The target is an SCP2 domain-containing protein from Rossellomorea, or possibly one domain of it.

Target sequence: MINHLETLIEQCRSKYHLQLLFPSNPFILDFQCEDQRYTISLSNKECKIVEDPMAHDPQFVIQGNEDMIACLLEGEELLSRMVENNQLDIKGGYRQLLFIESVLWLTRPVVKETVEI

Starting minibinder: SERRYRRALVRLAEEAEAAGPKMLGLFKILLVAIPSSKEGMSPKTLFKILLKAYVADDLVETGEAEGKSWDEFKKAVKKRAKKIRERFEELVAQ

The two are predicted to dock like this:
Amino acid sequence: MINHLETLIEQCRSKYHLQLLFPSNPFILDFQCEDQRYTISLSNKECKIVEDPMAHDPQFVIQGNEDMIACLLEGEELLSRMVENNQLDIKGGYRQLLFIESVLWLTRPVVKETVEI
Amino acid sequence: SERRYRRALVRLAEEAEAAGPKMLGLFKILLVAIPSSKEGMSPKTLFKILLKAYVADDLVETGEAEGKSWDEFKKAVKKRAKKIRERFEELVAQ
Repeated sequence: MINHLETLIEQCRSKYHLQLLFPSNPFILDFQCEDQRYTISLSNKECKIVEDPMAHDPQFVIQGNEDMIACLLEGEELLSRMVENNQLDIKGGYRQLLFIESVLWLTRPVVKETVEI
Repeated sequence: SERRYRRALVRLAEEAEAAGPKMLGLFKILLVAIPSSKEGMSPKTLFKILLKAYVADDLVETGEAEGKSWDEFKKAVKKRAKKIRERFEELVAQ
């Protein structure tokens, strides 16, 4: 879980064109998995994993088991598709869903599936 | 080709001057993002994903999302995004 989020934050920090998508006021996103909670903060000033999640109210929540959240963060499926298929639950608005879906898709790990012979 | 996509985005940005500042911002971001893509993601797919998010922002900003259910808002976003995407594809084909 934490390794996927670290990769996501690295991509958000490194890709200049993504920072143009981010708001000036932090967008607070929760990932809730069983009895664990991970919070990230996205803004055009900084992107980070939040160390004290109780300090912020999330604007969007993604709930699911660890395998489903990993599937999402690895870019195997779109967030909206996983919600429609009941693989994840969300709390928040459709606008927020679309923003996060765009961020997750654009930051998905670059998988060069090279079939070497 | 990337050059055709770039030309089409410039033309959309010119047309979007009347459509609102959020759409203009999207086209500027796409012009930066397409040359930098290393993921094998097609420019068409990238446009399609980002477009809906920006259309949703425009609808909220103009108040057109007020009073809509989740499904009604989703349909409005999809309908407007489809029209813009179809225009983009026309411009790419030129």

All the structures and binding outcomes here came from computation, and none was measured.

The first candidate paired L50F with Y54H, and this variant was predicted to lose affinity. Both positions lie on the binder's third helix, where L50 had packed against the target's L21 and L106, and Y54 against L21. The variant could not be placed reliably on the target. A bulkier ring at 50 or a more polar one at 54 may have suited this greasy patch poorly.

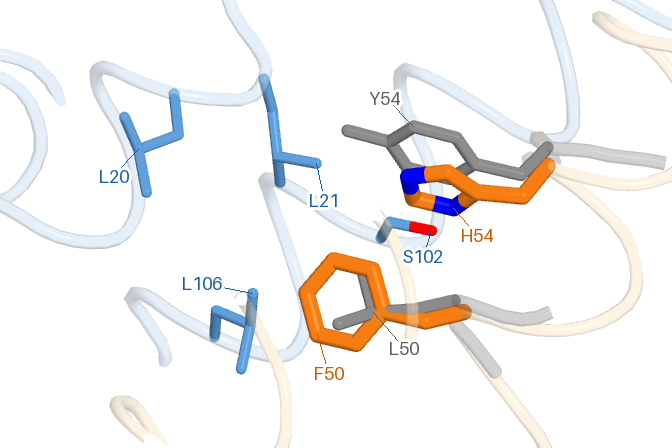
L50F and Y54H near the target's L20, L21, S102 and L106, with old side chains in gray, new ones in orange and target residues in blue. These views use one predicted model apiece and draw its polar contacts as dashes; the text counts only contacts that most of the models share.

S36A with W70F appeared beneficial to binding in the model. On the binder's second helix, S36 had only grazed the target's H17, whereas alanine packed against it. On the fourth helix, F70 kept the tryptophan's contacts with the target's I90, G93 and Y94 but gave up L97. Binder T45 also gained contact with target W105. The smaller ring may have let the binder settle more closely, though either mutation could be responsible. Both were carried forward.

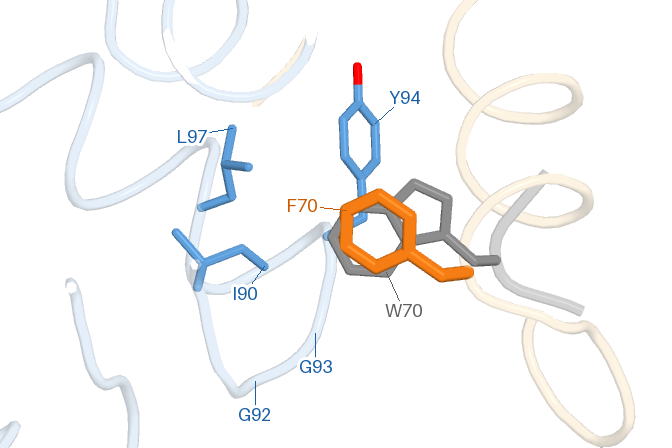
W70F beside the target's I90, G92, G93, Y94 and L97.

With L50F and F70L, the complex was likely much looser than with the best design so far. Binder L50 had rested on target L21, and F70 on I90, G93 and Y94, but no dependable pose emerged for the variant. L50F had now featured in two setbacks, hinting at limited room there, although losing the flat ring at 70 could also explain this one.

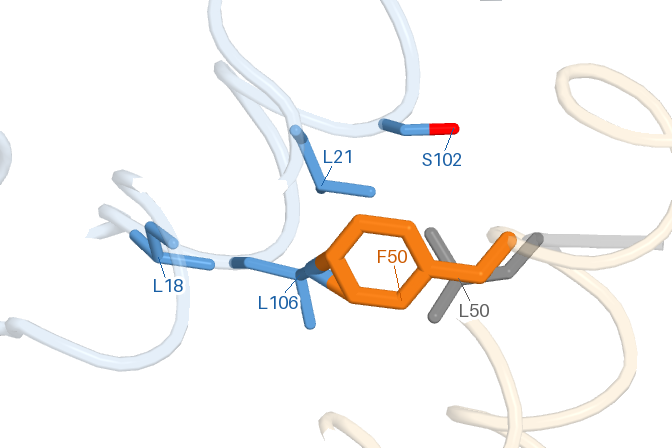
L50F among the target's L18, L21, S102 and L106.

Predicted binding after A36L and D57Y was far worse than that of the best design so far. L36 lost the alanine's contact with target H17. On the third helix, D57 had formed a salt bridge with target R95, which the uncharged tyrosine merely brushed. Binder I29 and L46 also came away from the target's L20 and L106, so the disturbance seemed to spread beyond the mutated sites.

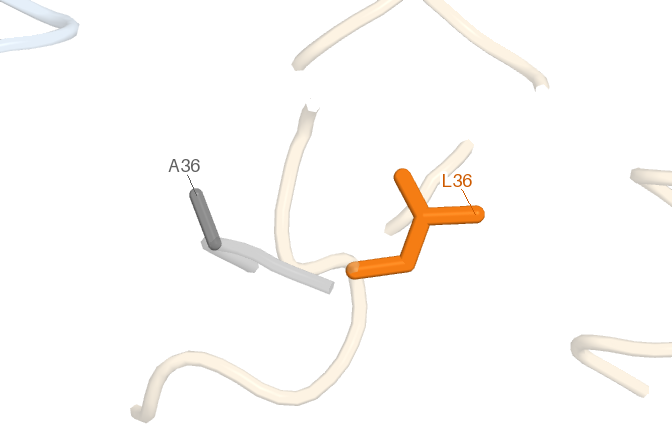
A36L, with the old binder laid onto the new pose and no target residue close enough to draw.

The variant carrying A56V and F70Y was expected to lose much of its affinity. Binder A56, on the third helix, had lain against target R95, and F70 against I90, G93 and Y94. The new binding arrangement was uncertain. Valine adds branching close to the backbone and tyrosine adds a hydroxyl that needs a polar partner, and either might be awkward in a snug site.

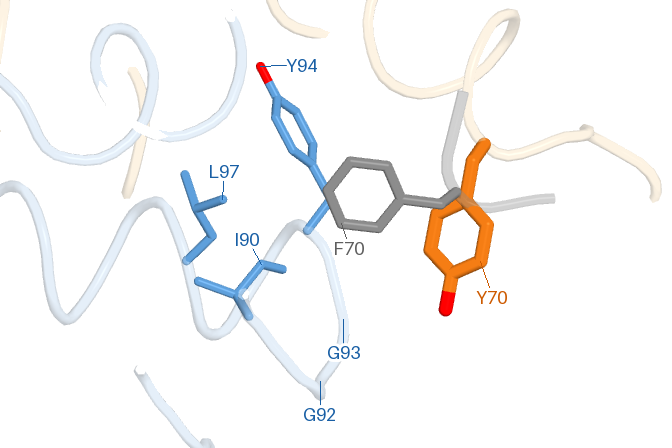
F70Y alongside the target's I90, G92, G93, Y94 and L97.

L46F with A56F appeared highly detrimental to modelled binding. Both sit on the binder's third helix, where L46 had touched target L106 and A56 had touched R95. No convincing complex was found. Adding large rings to a face that already met the target may have held the helix away from it.

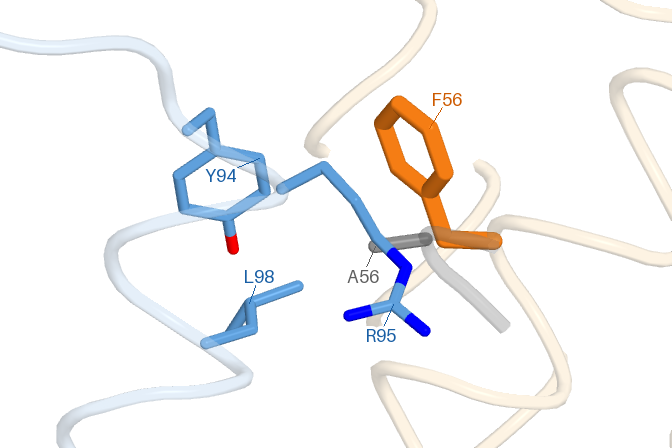
A56F with the target's Y94, R95 and L98.

The binder bearing I29V and F70V likely formed a far looser complex than the best design so far. I29, on the second helix, had packed on the target's L20 and L21, and F70 on the patch around Y94. The variant's placement was unresolved. Both mutations remove hydrophobic surface, and the shorter side chains may have fallen short of their partners.

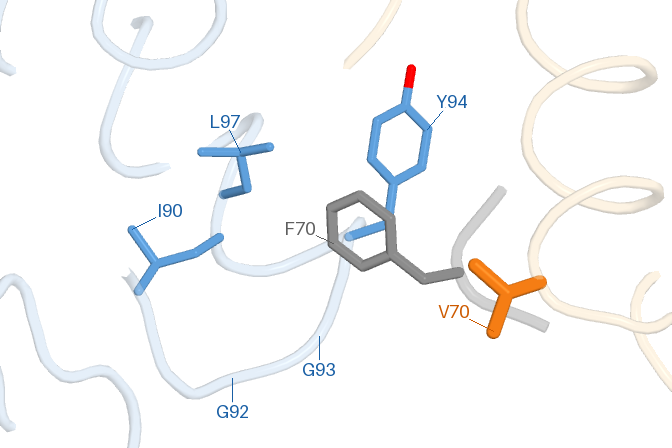
F70V near the target's I90, G92, G93, Y94 and L97.

After D57Q and K74L, computed binding was much worse than that of the best design so far. Binder D57 had paired with target R95, while K74, on the fourth helix, had paired with E84 and lain along Y94. No trustworthy pose remained. Neither glutamine nor leucine can form a salt bridge, so lost charge pairing is a plausible cause.

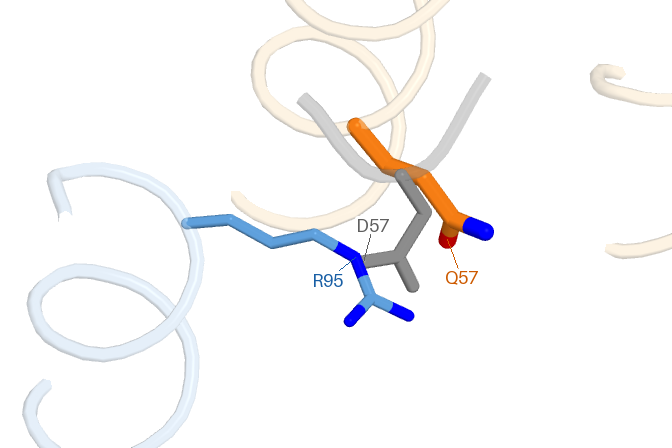
D57Q and the target's R95.

The K44E and F70P variant lost affinity in the prediction. Position 44, on the binder's third helix, had no lasting target contact as either residue. P70 held none of the phenylalanine's contacts, and the binder also lost the packing of A56 on R95 and the salt bridge from K74 to E84. Proline lacks an aromatic face and can distort a helix, making it the likelier culprit.

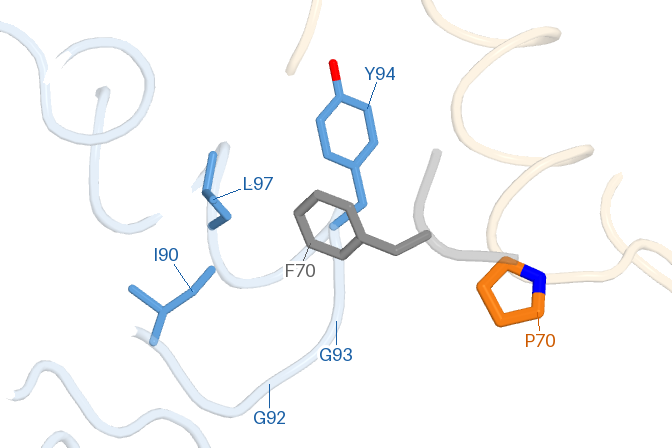
F70P beside the target's I90, G92, G93, Y94 and L97.

M23K with L46V appeared to benefit predicted binding. Position 23, in a binder loop, had no persistent target contact before or after, and V46 still touched target L106. The contacts changed on the binder's second helix, where L31 gained the target's L20 and V32 gained L21 and L106, while I29 left L20. A smaller residue at 46 may have allowed this repacking, but M23K could have contributed indirectly. Both mutations were kept.

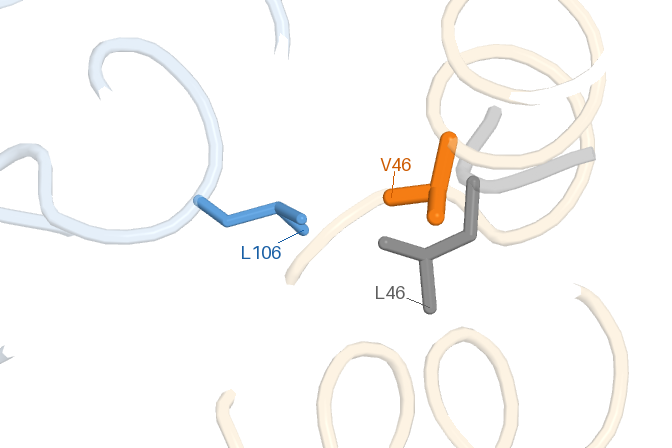
L46V next to the target's L106.

With K52R and A53V, the complex was likely looser than with the best design so far. These third-helix positions packed on target L98 both before and after, but binder V32 lost its contact with L106. The larger side chains may have nudged the binder enough to open a gap elsewhere.

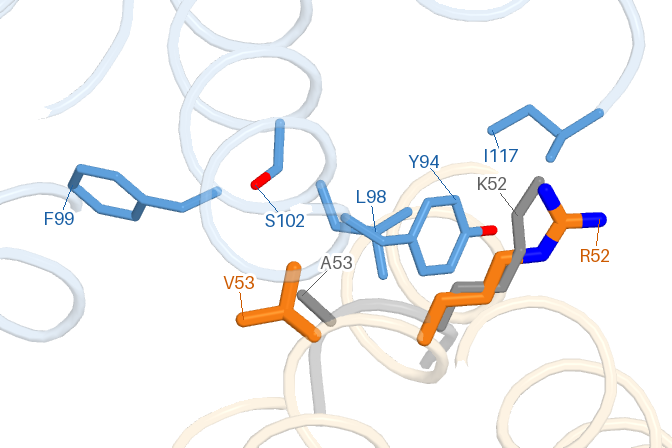
A53V and K52R near the target's Y94, L98, F99, S102 and I117.

Modelled binding after F73L and E90R was better than that of the best design so far. On the binder's fourth helix, F73 had touched the target's Y94 and R95, whereas leucine kept only Y94. The binder's position 90 had no regular target contact either way. Binder E61 gained a salt bridge with R95, while E39 left target K15 and V46 left L106. Removing the ring may have freed R95 to pair with E61, although a longer-range effect of the charge reversal at 90 was also possible. Both mutations were carried forward.

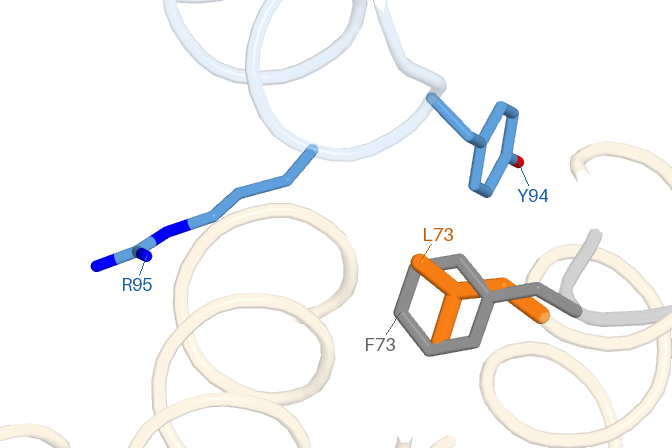
F73L with the target's Y94 and R95.

The variant with E39N and V60I was predicted to give up affinity. On the binder's second helix, E39 had skimmed the target's K15 and H17, and asparagine skimmed V110 instead. On the third helix, I60 packed on target R95 as valine had, but the neighbouring E61 lost its salt bridge. The extra bulk may have shifted the arginine, and removing a negative charge near K15 may also have hurt.

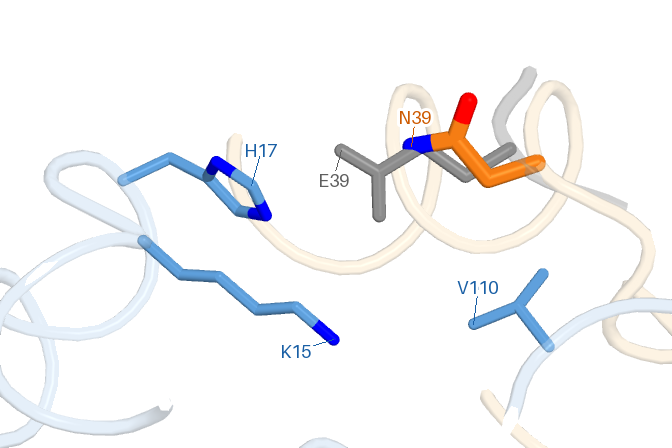
E39N near the target's K15, H17 and V110.

I29E with D57G appeared severely detrimental to computed binding. Binder E29 packed on target L21, which I29 by then only grazed, but this put a charge against a hydrophobic side chain. G57 lost the salt bridge and scarcely reached target R95. Binder L31 also lost L20, and V32 lost L21 and L106. Both the hydrophobic patch and the charge pairing were disturbed, so neither mutation could be singled out.

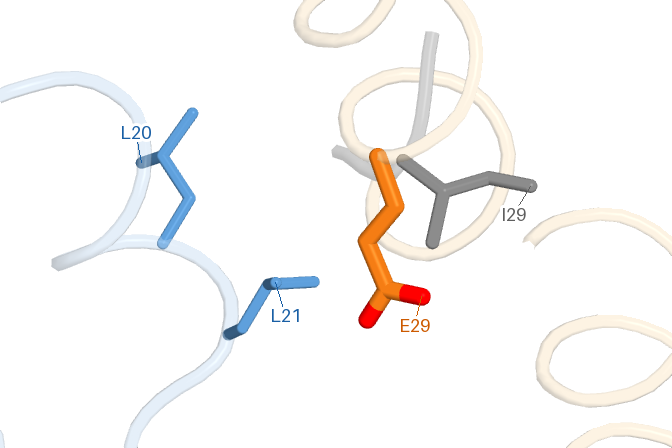
I29E beside the target's L20 and L21.

The complex with the binder bearing A36R and F70L was likely far looser than with the best design so far. A36 had been in light contact with the target's H17 and L106, and F70 had covered I90, G93 and Y94. The model could not settle on a binding mode. A long, charged arginine may have fitted poorly at 36, and F70L had already been part of one large predicted loss.

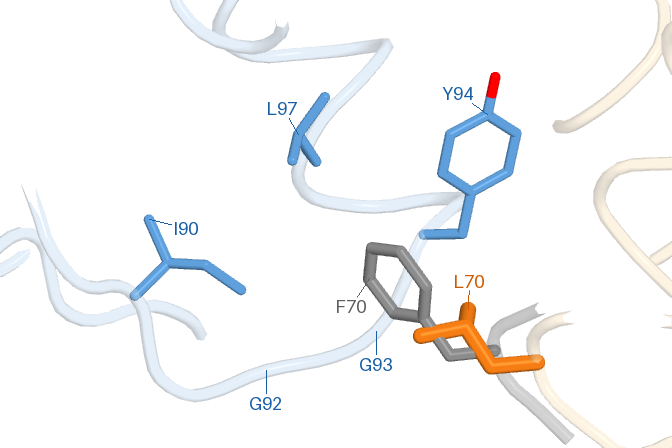
F70L with the target's I90, G92, G93, Y94 and L97, the variant laid onto the earlier design's pose.

Binding after A36L and E61L was expected to be worse than that of the best design so far. L36 packed on target L106 and binder V46 regained it, but V32 lost it and L31 lost L20. L61 dropped the salt bridge to target R95 and found no other stable contact. The added hydrophobic bulk seemed to trade one contact for another, with nothing to replace the charge pair.

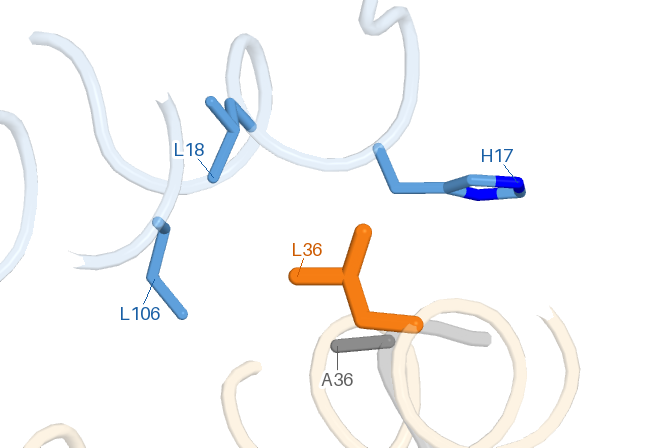
A36L near the target's H17, L18 and L106.

The I29V and A56P variant was predicted to lose affinity heavily. Binder I29 had only a glancing contact with target L21, while A56 packed on R95. The variant had no well-defined position on the target. Proline may have kinked the third helix right beside D57, though I29V had also appeared in an earlier large loss.

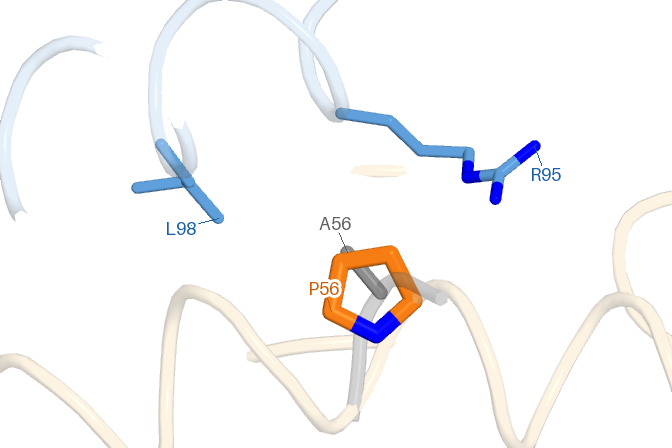
A56P beside the target's R95 and L98.

The best design overall carried M23K, S36A, L46V, W70F, F73L and E90R. It was predicted to bind far better than the starting design, and its interface was modelled with confidence.

Final sequence: SERRYRRALVRLAEEAEAAGPKKLGLFKILLVAIPASKEGMSPKTVFKILLKAYVADDLVETGEAEGKSFDELKKAVKKRAKKIRERFERLVAQ

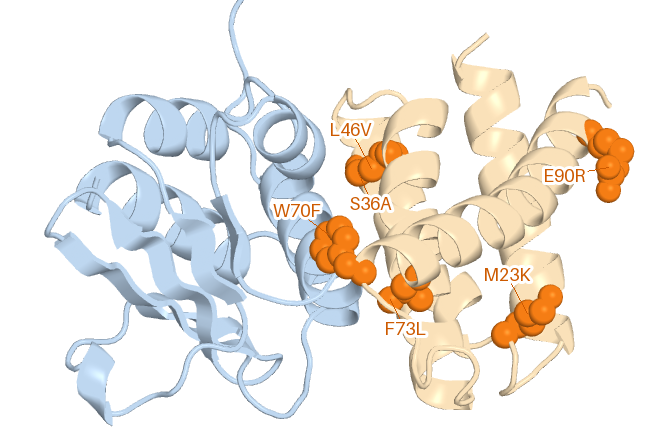
The whole final complex, with the target in pale blue, the binder in pale orange and side chains that differ from the start as orange spheres.

For this target, the predictions favor modestly sized hydrophobic side chains along its leucine-rich surface. Binder L31, V32, P35, M41 and L50 covered the target's H17, L20, L21 and L106, while T45 and I49 met W105, and K52 and A53 met L98. Small residues were preferred at binder positions 36, 53 and 56, and valine at 46.

Around target R95, the predictions favor acidic residues at 57 and 61, with A56 and V60 packed alongside. On the fourth helix, they favor phenylalanine at 70 against the target's I90, G93 and Y94, with L73 and V77 also on Y94 and lysine at 74 pairing with E84. Every candidate that replaced F70 fared worse in the model, even with the similar tyrosine.

The predictions argue against large rings at 46, 50 and 56, shortening or charging I29, removing the salt bridges, and putting proline in the contacting helices. Because the mutations came in pairs, the best-supported preferences are those that recurred with different partners: alanine at 56, aspartate at 57 and phenylalanine at 70.